Designing a minibinder against a Spirochaetota glycogen-binding domain protein

The target is an AMP-activated protein kinase glycogen-binding domain-containing protein from unclassified Spirochaetota.

Target sequence: MKIPMVWLILFLFLISCGDKPVKDNPVPLGNGIVEFTMVSVSCGNIEFVYNPAWAETPPDSVAFAGDINKWALSAEGYIFAHPDDGSYRLTLKLVPGTYKYYYVLNGIPVKDMAQIAGKIMPPPTRYITNGDTVYAVLEVGE

Starting binder sequence: MRVTTLRVFITAEGFWVTVVTLDLDPRTGAILGRRVRRAWLPSRRRLRRWLRRNGLPRQARVLMAYLDSQ

In silico complex, binder last:
Amino acid sequence: MKIPMVWLILFLFLISCGDKPVKDNPVPLGNGIVEFTMVSVSCGNIEFVYNPAWAETPPDSVAFAGDINKWALSAEGYIFAHPDDGSYRLTLKLVPGTYKYYYVLNGIPVKDMAQIAGKIMPPPTRYITNGDTVYAVLEVGE
Amino acid sequence: MRVTTLRVFITAEGFWVTVVTLDLDPRTGAILGRRVRRAWLPSRRRLRRWLRRNGLPRQARVLMAYLDSQ
């Protein structure tokens, strides 16, 4: 089985360099040097993915909730398809902008999107805490 | 799907910038294209201009807002 290089690169980037999905950006490196990292996607058709862990019981449903759909938990057009490969996929056509969201598993919002960072694509640009909820933020560029 | 990773090392003397752009097949995750661009930029004004010239105007805005907050 051939692991796509982008998954390997992103995986190594997230694990090997001590990088977590952007909760700690920017990162002070000492000697007055700071590393700023920003992941973004180009506008257009963007595919959102949830990949359950191998030991996880797959959810019955996955949905997208965010500012684009007024945080509705099961809005039409925001329900992921579940193809035979076991992933959950949703394509949204997005104009450039900033999108705040979380996934909704079995009708229950994910409380901390950073805790599922290894299961989702695209990688969010950053995470924002609001009360006891941590949602993802995606910067969509030109 | 095009994913861009911007990395900037912010130093007292300027900015080391790396931009990696991947074109992904959304169904398989296969890399259909890859581009790496690097620069040393000695000022905020040159950093902003370089990012805009390289198709990253939103990312430039986010980075400048961060730098202004310091």

Every structure and binding outcome here comes from computation, and none has been measured.

What happens with Thr5Arg in the binder's first strand, where threonine only grazes the target's Thr37, Met38 and Val39? Predicted binding is about the same. The arginine lies against the target's Phe13, Asp19, Thr37 and Val39, with a hydrogen bond to the Phe13 backbone and a salt bridge to Asp19. Extra contacts need not bring a gain, and the starting sequence remains the best design so far.

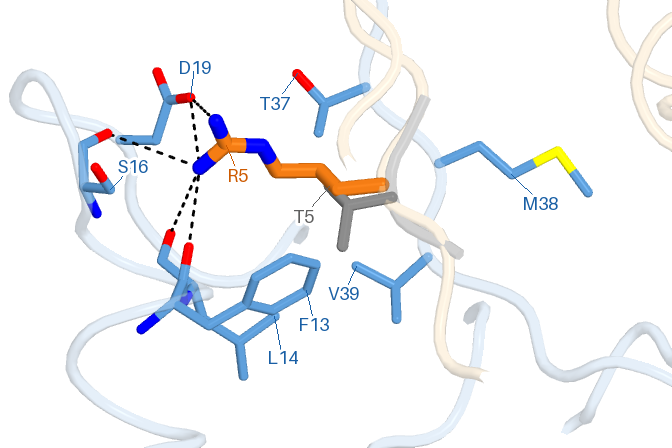
Thr5Arg, with the old side chain in gray, the new one in orange and target residues, including Phe13, Asp19, Thr37 and Val39, in blue. Each close-up shows one of several predicted models, with close polar atoms joined by dashes; the discussion ignores those that don't recur across predictions.

How does Gln59Ile fare in the binder's second helix, where glutamine rests on the target's Met38 and Ser40 and hydrogen-bonds to Ser40? It is a poorer predicted binder. Isoleucine keeps only the Met38 contact, and the pose shifts, with the binder's Leu6 now also against Met38. The likely cost is the bond to Ser40, which a hydrocarbon side chain cannot make.

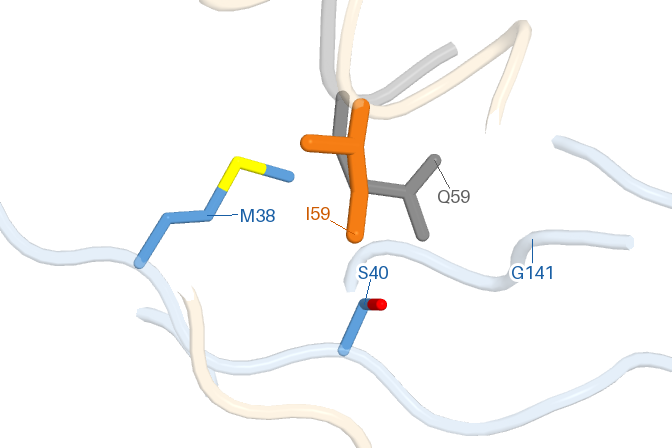
Gln59Ile beside the target's Met38, Ser40 and Gly141.

What about Val8Pro+Arg34Glu? The binder's Val8 pairs backbone to backbone with the target's Phe36, while Arg34, in the third strand, has no stable target contact. The predicted effect is strongly negative, and no reliable complex emerges. Proline lacks the amide hydrogen used in strand pairing, which makes it a suspect, but this round cannot separate it from the charge reversal.

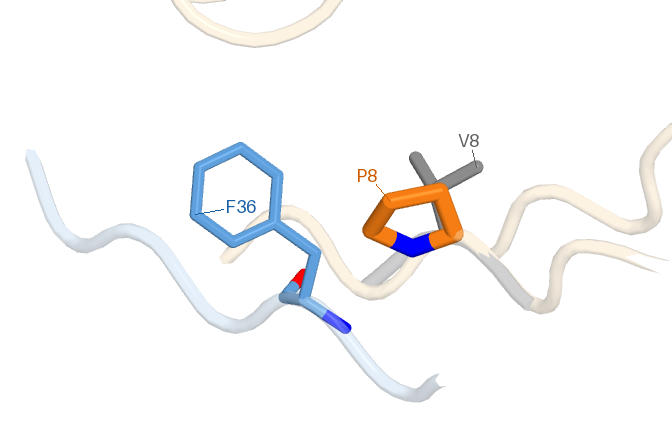
Val8Pro beside the target's Phe36.

Does Arg7Lys matter, given that this first-strand arginine forms a salt bridge with the target's Glu35 and leans on Thr37? It scores about level with the best design so far and is not kept. Lysine lies against Glu35, preserves the salt bridge and hydrogen-bonds to Thr37, so one long positive side chain apparently stands in for the other.

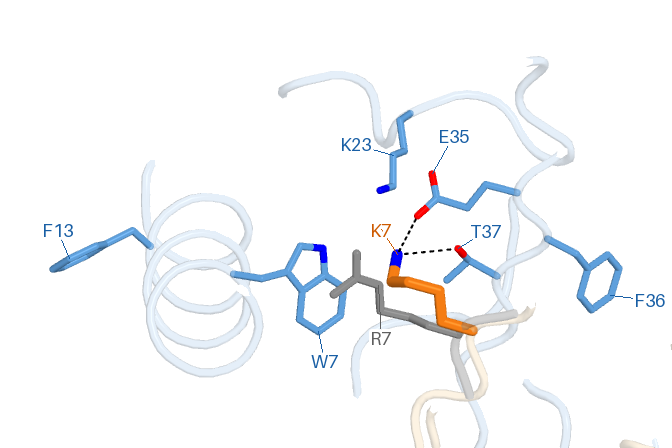
Arg7Lys with the target's Glu35, Phe36 and Thr37.

What does Leu6Asp do at a binder position whose backbone hydrogen-bonds to that of the target's Met38? It is predicted to weaken binding greatly. The backbone bond survives and aspartate touches Met38, but the binder's Gln59 no longer packs against the target's Ser40. A charge beside the greasy methionine is probably costly, since it must give up water without finding a partner.

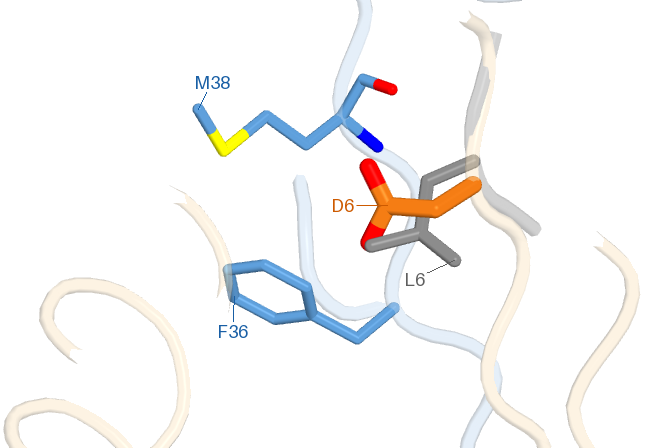
Leu6Asp next to the target's Phe36 and Met38.

And Val8Pro alone, at the binder's backbone link to the target's Phe36? This variant scores far below the best design so far, with no dependable pose. Proline is therefore enough to produce a loss like that of the earlier pair, presumably by interrupting the hydrogen bonds between the two strands.

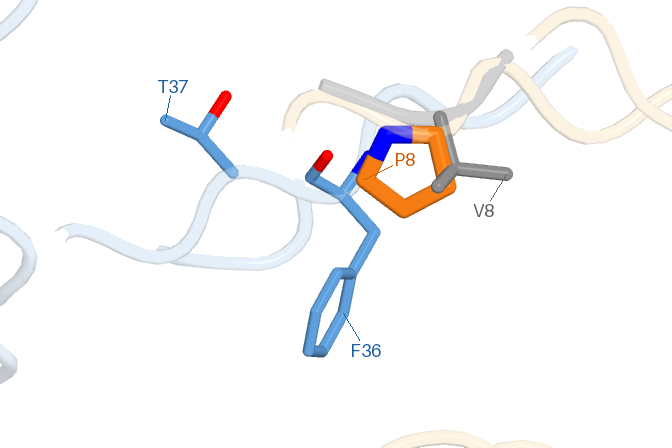
Val8Pro, laid onto the earlier design's pose, with the target's Phe36 and Thr37.

What follows from Thr28Ser+Arg58Lys? The binder's loop residue Thr28 brushes the target's Pro4 and Trp7. Arg58, in the second helix, lies on the target's Gly97, hydrogen-bonds to Thr98 and the Val140 backbone, and forms a salt bridge with Glu139. The pair is a poorer predicted binder. Ser28 makes no lasting contact, and Lys58 holds only Glu139. The binder's Thr5 gains contact with the target's Val39, but Gln59 loses its packing on the target's Ser40, and Tyr66 on Phe36. Arginine's broad tip can serve more partners than lysine's, a plausible explanation, although neither substitution is tested alone.

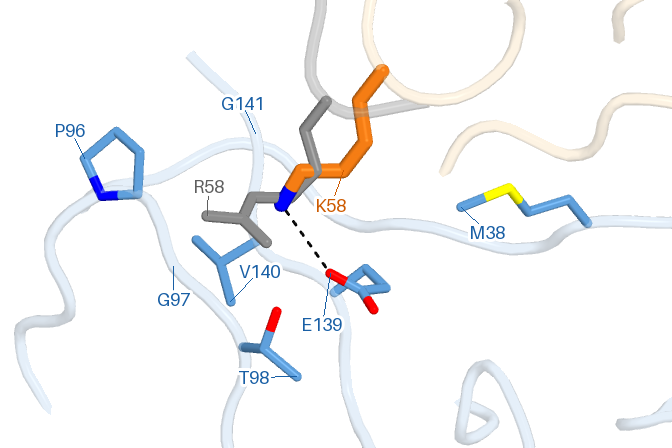
Arg58Lys among the target's Gly97, Thr98, Glu139 and Val140.

How does the binder's loop respond to Pro26Asp+Arg27Glu? Its Pro26 sits against the target's Glu47 and makes a backbone hydrogen bond to Arg89, while Arg27 lightly touches both. The predicted effect is sharply negative, and the binder cannot be placed with confidence. The new acids may repel Glu47, or the loop may lose the shape that proline imposes.

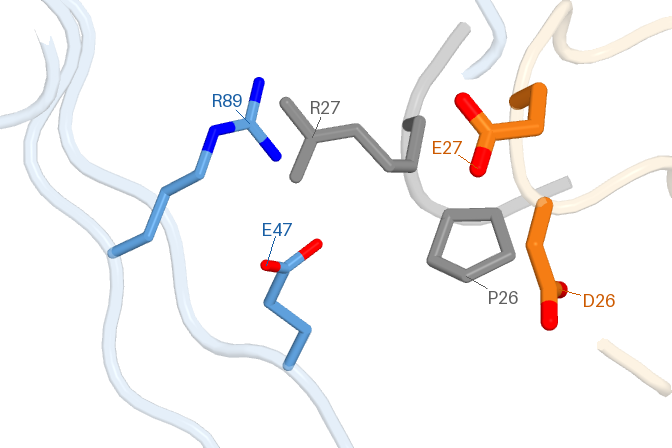
Pro26Asp+Arg27Glu near the target's Glu47 and Arg89.

What of Leu6Ser+Ile31Tyr, which changes the backbone partner of the target's Met38 and a binder loop residue with no regular target contact? It scores below the best design so far. Ser6 keeps the backbone bond and Tyr31 finds no steady partner, while the binder's Gln59 again loses its packing against the target's Ser40. Together with the aspartate result, this suggests that position 6 prefers a hydrophobic side chain, though the tyrosine may contribute.

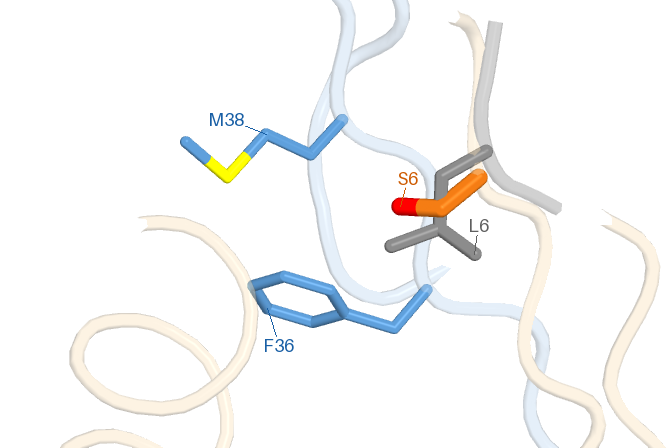
Leu6Ser alongside the target's Phe36 and Met38.

Where does Leu24Met+Gln59Ile lead? The binder's Leu24, in the second strand, has no persistent target contact, and Gln59 touches the target's Met38 and bonds to Ser40. The combination is predicted to weaken binding. Met24 reaches the target's Met121, the binder's Phe9 meets the target's Ile33, and Arg27 gains a backbone hydrogen bond to the target's Arg89. Ile59 again touches only Met38, however, and these additions seem not to make up for losing Ser40.

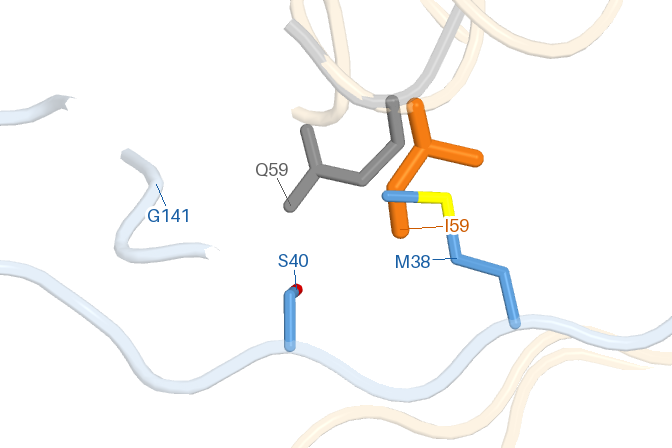
Gln59Ile with the target's Met38, Ser40 and Gly141.

What is the effect of Val8Trp+Thr11Val in the binder's first strand, where Val8 pairs with the target's Phe36 and Thr11 rests on Ile33? The result is a much poorer predicted binder with no trustworthy pose. Tryptophan may be too bulky for valine's place, though the loss of the threonine hydroxyl could share the blame.

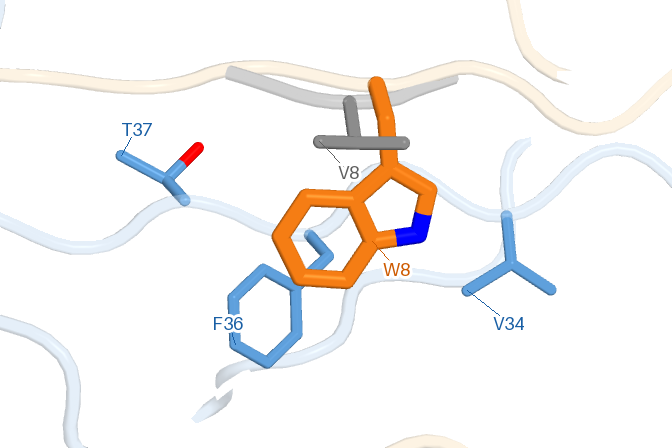
Val8Trp, overlaid on the earlier design's pose, with the target's Val34, Phe36 and Thr37.

How about Val8His+Ile31Met, at the same partner of the target's Phe36 and at the binder loop position that lacks steady contacts? This too scores far below the best design so far and gives no convincing complex. Histidine is not tested alone, but the replacements tried at position 8 all fit a preference for a compact, hydrophobic residue suited to a strand.

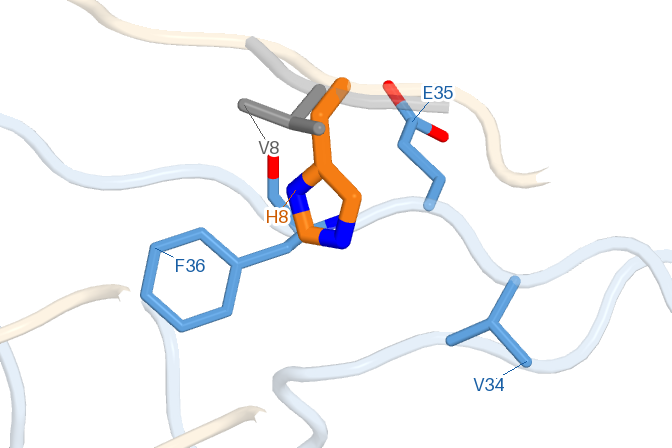
Val8His, overlaid on the earlier design's pose, with the target's Val34, Glu35 and Phe36.

What happens with Leu63Gln, where the leucine of the binder's second helix presses against the target's Phe36? The predicted effect is heavily negative, and the binder has no well-defined placement. A polar amide is probably a poor substitute for a hydrocarbon against an aromatic ring.

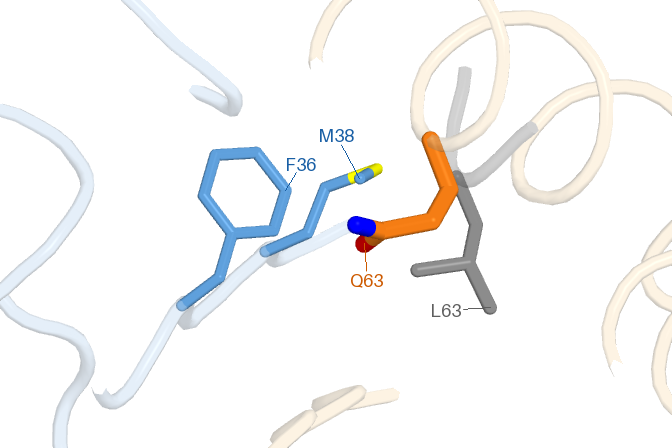
Leu63Gln near the target's Phe36 and Met38.

And with Leu63Phe, at that same contact with the target's Phe36? It is also predicted to weaken binding greatly, again without a reliable pose. Phenylalanine is hydrophobic but larger and stiffer, so the site seems to need leucine's shape as well as its greasiness.

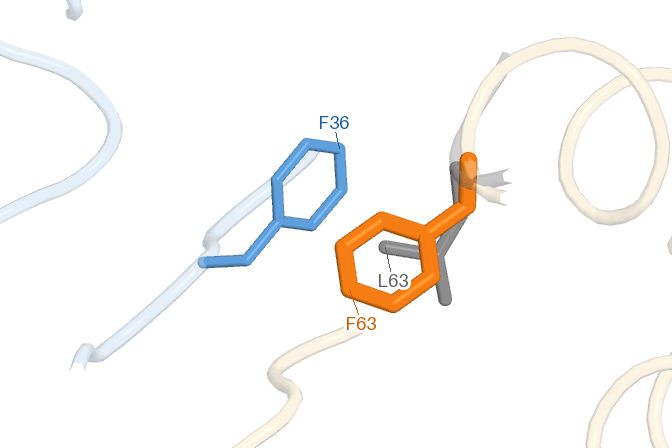
Leu63Phe, laid onto the earlier design's pose, with the target's Phe36.

What does Arg7Asn do in place of the arginine that makes a salt bridge to the target's Glu35 and touches Thr37? It is a better predicted binder and becomes the best design so far. Asparagine hydrogen-bonds to both residues, while the binder's Met1 gains contact with the target's Pro122, and Phe9 with the target's Ile33. Since lysine also bonded to both without a gain, the advantage may lie in the shorter side chain, which has less freedom to lose on binding.

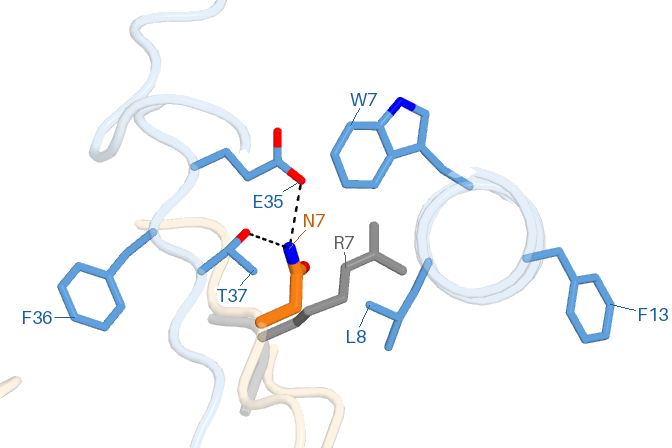
Arg7Asn with the target's Glu35, Phe36 and Thr37.

With Asn7 in place, how does Phe9Arg+Gln59Glu fare? The binder's Phe9 lies across the target's Leu29, Ile33 and Glu35, and Gln59 still contacts Met38 and bonds to Ser40. The pair scores above the best design so far, and both substitutions are carried forward. Arg9 keeps the Leu29 contact and forms a salt bridge with Glu35, while Glu59, unlike isoleucine, preserves all of glutamine's contacts. The binder's Leu6, Asn7 and Val62 also settle against the target's Met38, Glu35 and Glu139, respectively. Restoring a positive partner for Glu35 may help, but the credit cannot be divided.

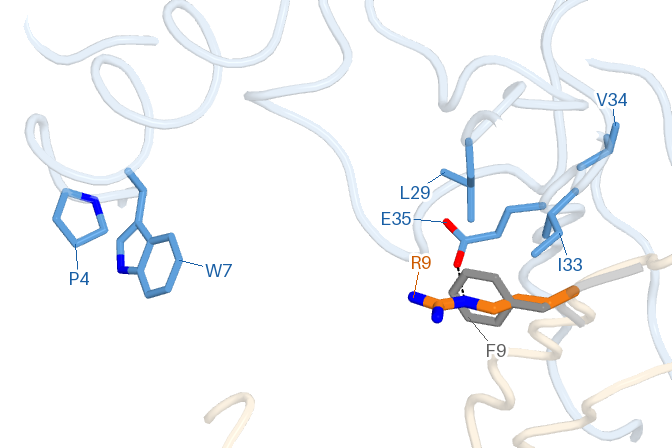
Phe9Arg beside the target's Leu29, Ile33 and Glu35.

What comes of Thr5Tyr, where the binder's threonine skims the target's Thr37, Met38 and Val39? Predicted binding hardly changes, and the substitution is left behind. Tyrosine rests on Val39, but, as with arginine, a larger side chain here seems to be tolerated without adding much.

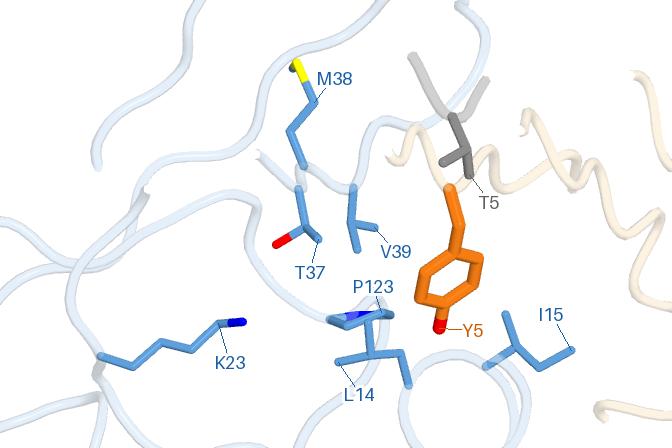
Thr5Tyr near the target's Thr37, Met38 and Val39.

What about Val3Ile, in the binder's first strand, where valine only just reaches the target's Val39, Ser40 and Val41? It is predicted to strengthen binding and is kept. Isoleucine brushes those residues plus the target's Met121, Pro122 and Pro123. Its extra carbon may fill this mostly hydrophobic patch better, though such light contacts do not fully explain the gain.

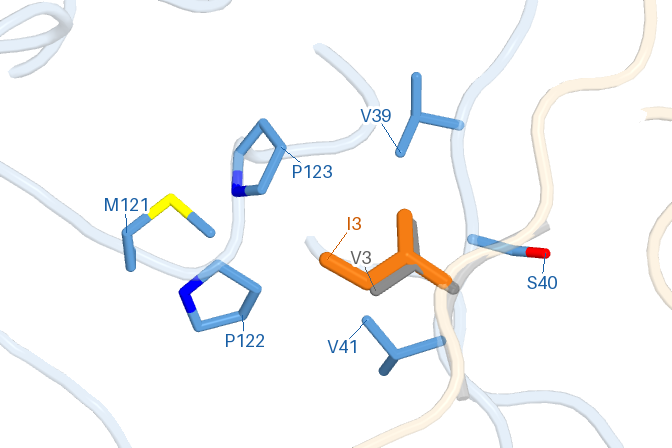
Val3Ile among the target's Val39, Val41, Met121, Pro122 and Pro123.

The best design overall carries Val3Ile+Arg7Asn+Phe9Arg+Gln59Glu. It is a far better predicted binder than the start, with a confidently modelled interface.

Final binder sequence: MRITTLNVRITAEGFWVTVVTLDLDPRTGAILGRRVRRAWLPSRRRLRRWLRRNGLPREARVLMAYLDSQ

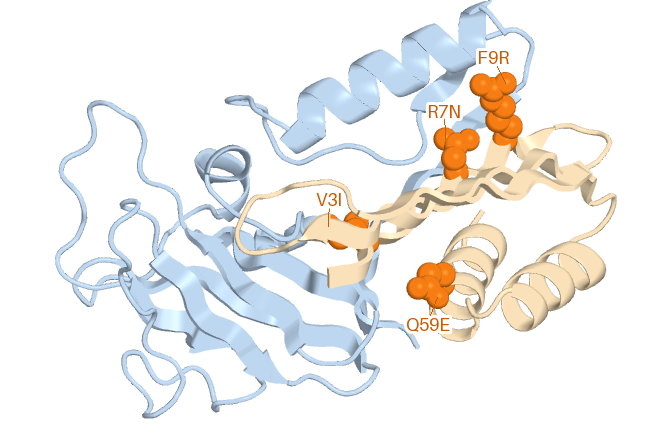
The whole final complex, with the target in pale blue, the binder in pale orange and the side chains that differ from the start as orange spheres.

For this target, the predictions favor an unbroken binder strand whose positions 2, 4, 6, 8 and 10 pair with the backbone of the target's Ser42, Ser40, Met38, Phe36 and Val34. Along it, they favor isoleucine at 3, leucine at 6, compact valine at 8 and a short hydrogen-bonding asparagine at 7, with arginine at 9 facing the target's Glu35 in the best combination. Position 5 is permissive. In the binder's second helix, they favor leucine at 63 against the target's Phe36, glutamate or glutamine at 59 to bond with Ser40, and probably arginine at 58 for Thr98, Glu139 and Val140.

They disfavor proline at binder position 8, a charge at 6, isoleucine at 59, and either glutamine or phenylalanine at 63. Less certainly, because these came in paired substitutions, they argue against large rings at 8, serine at 6, and acids at 26 and 27 near the target's Glu47.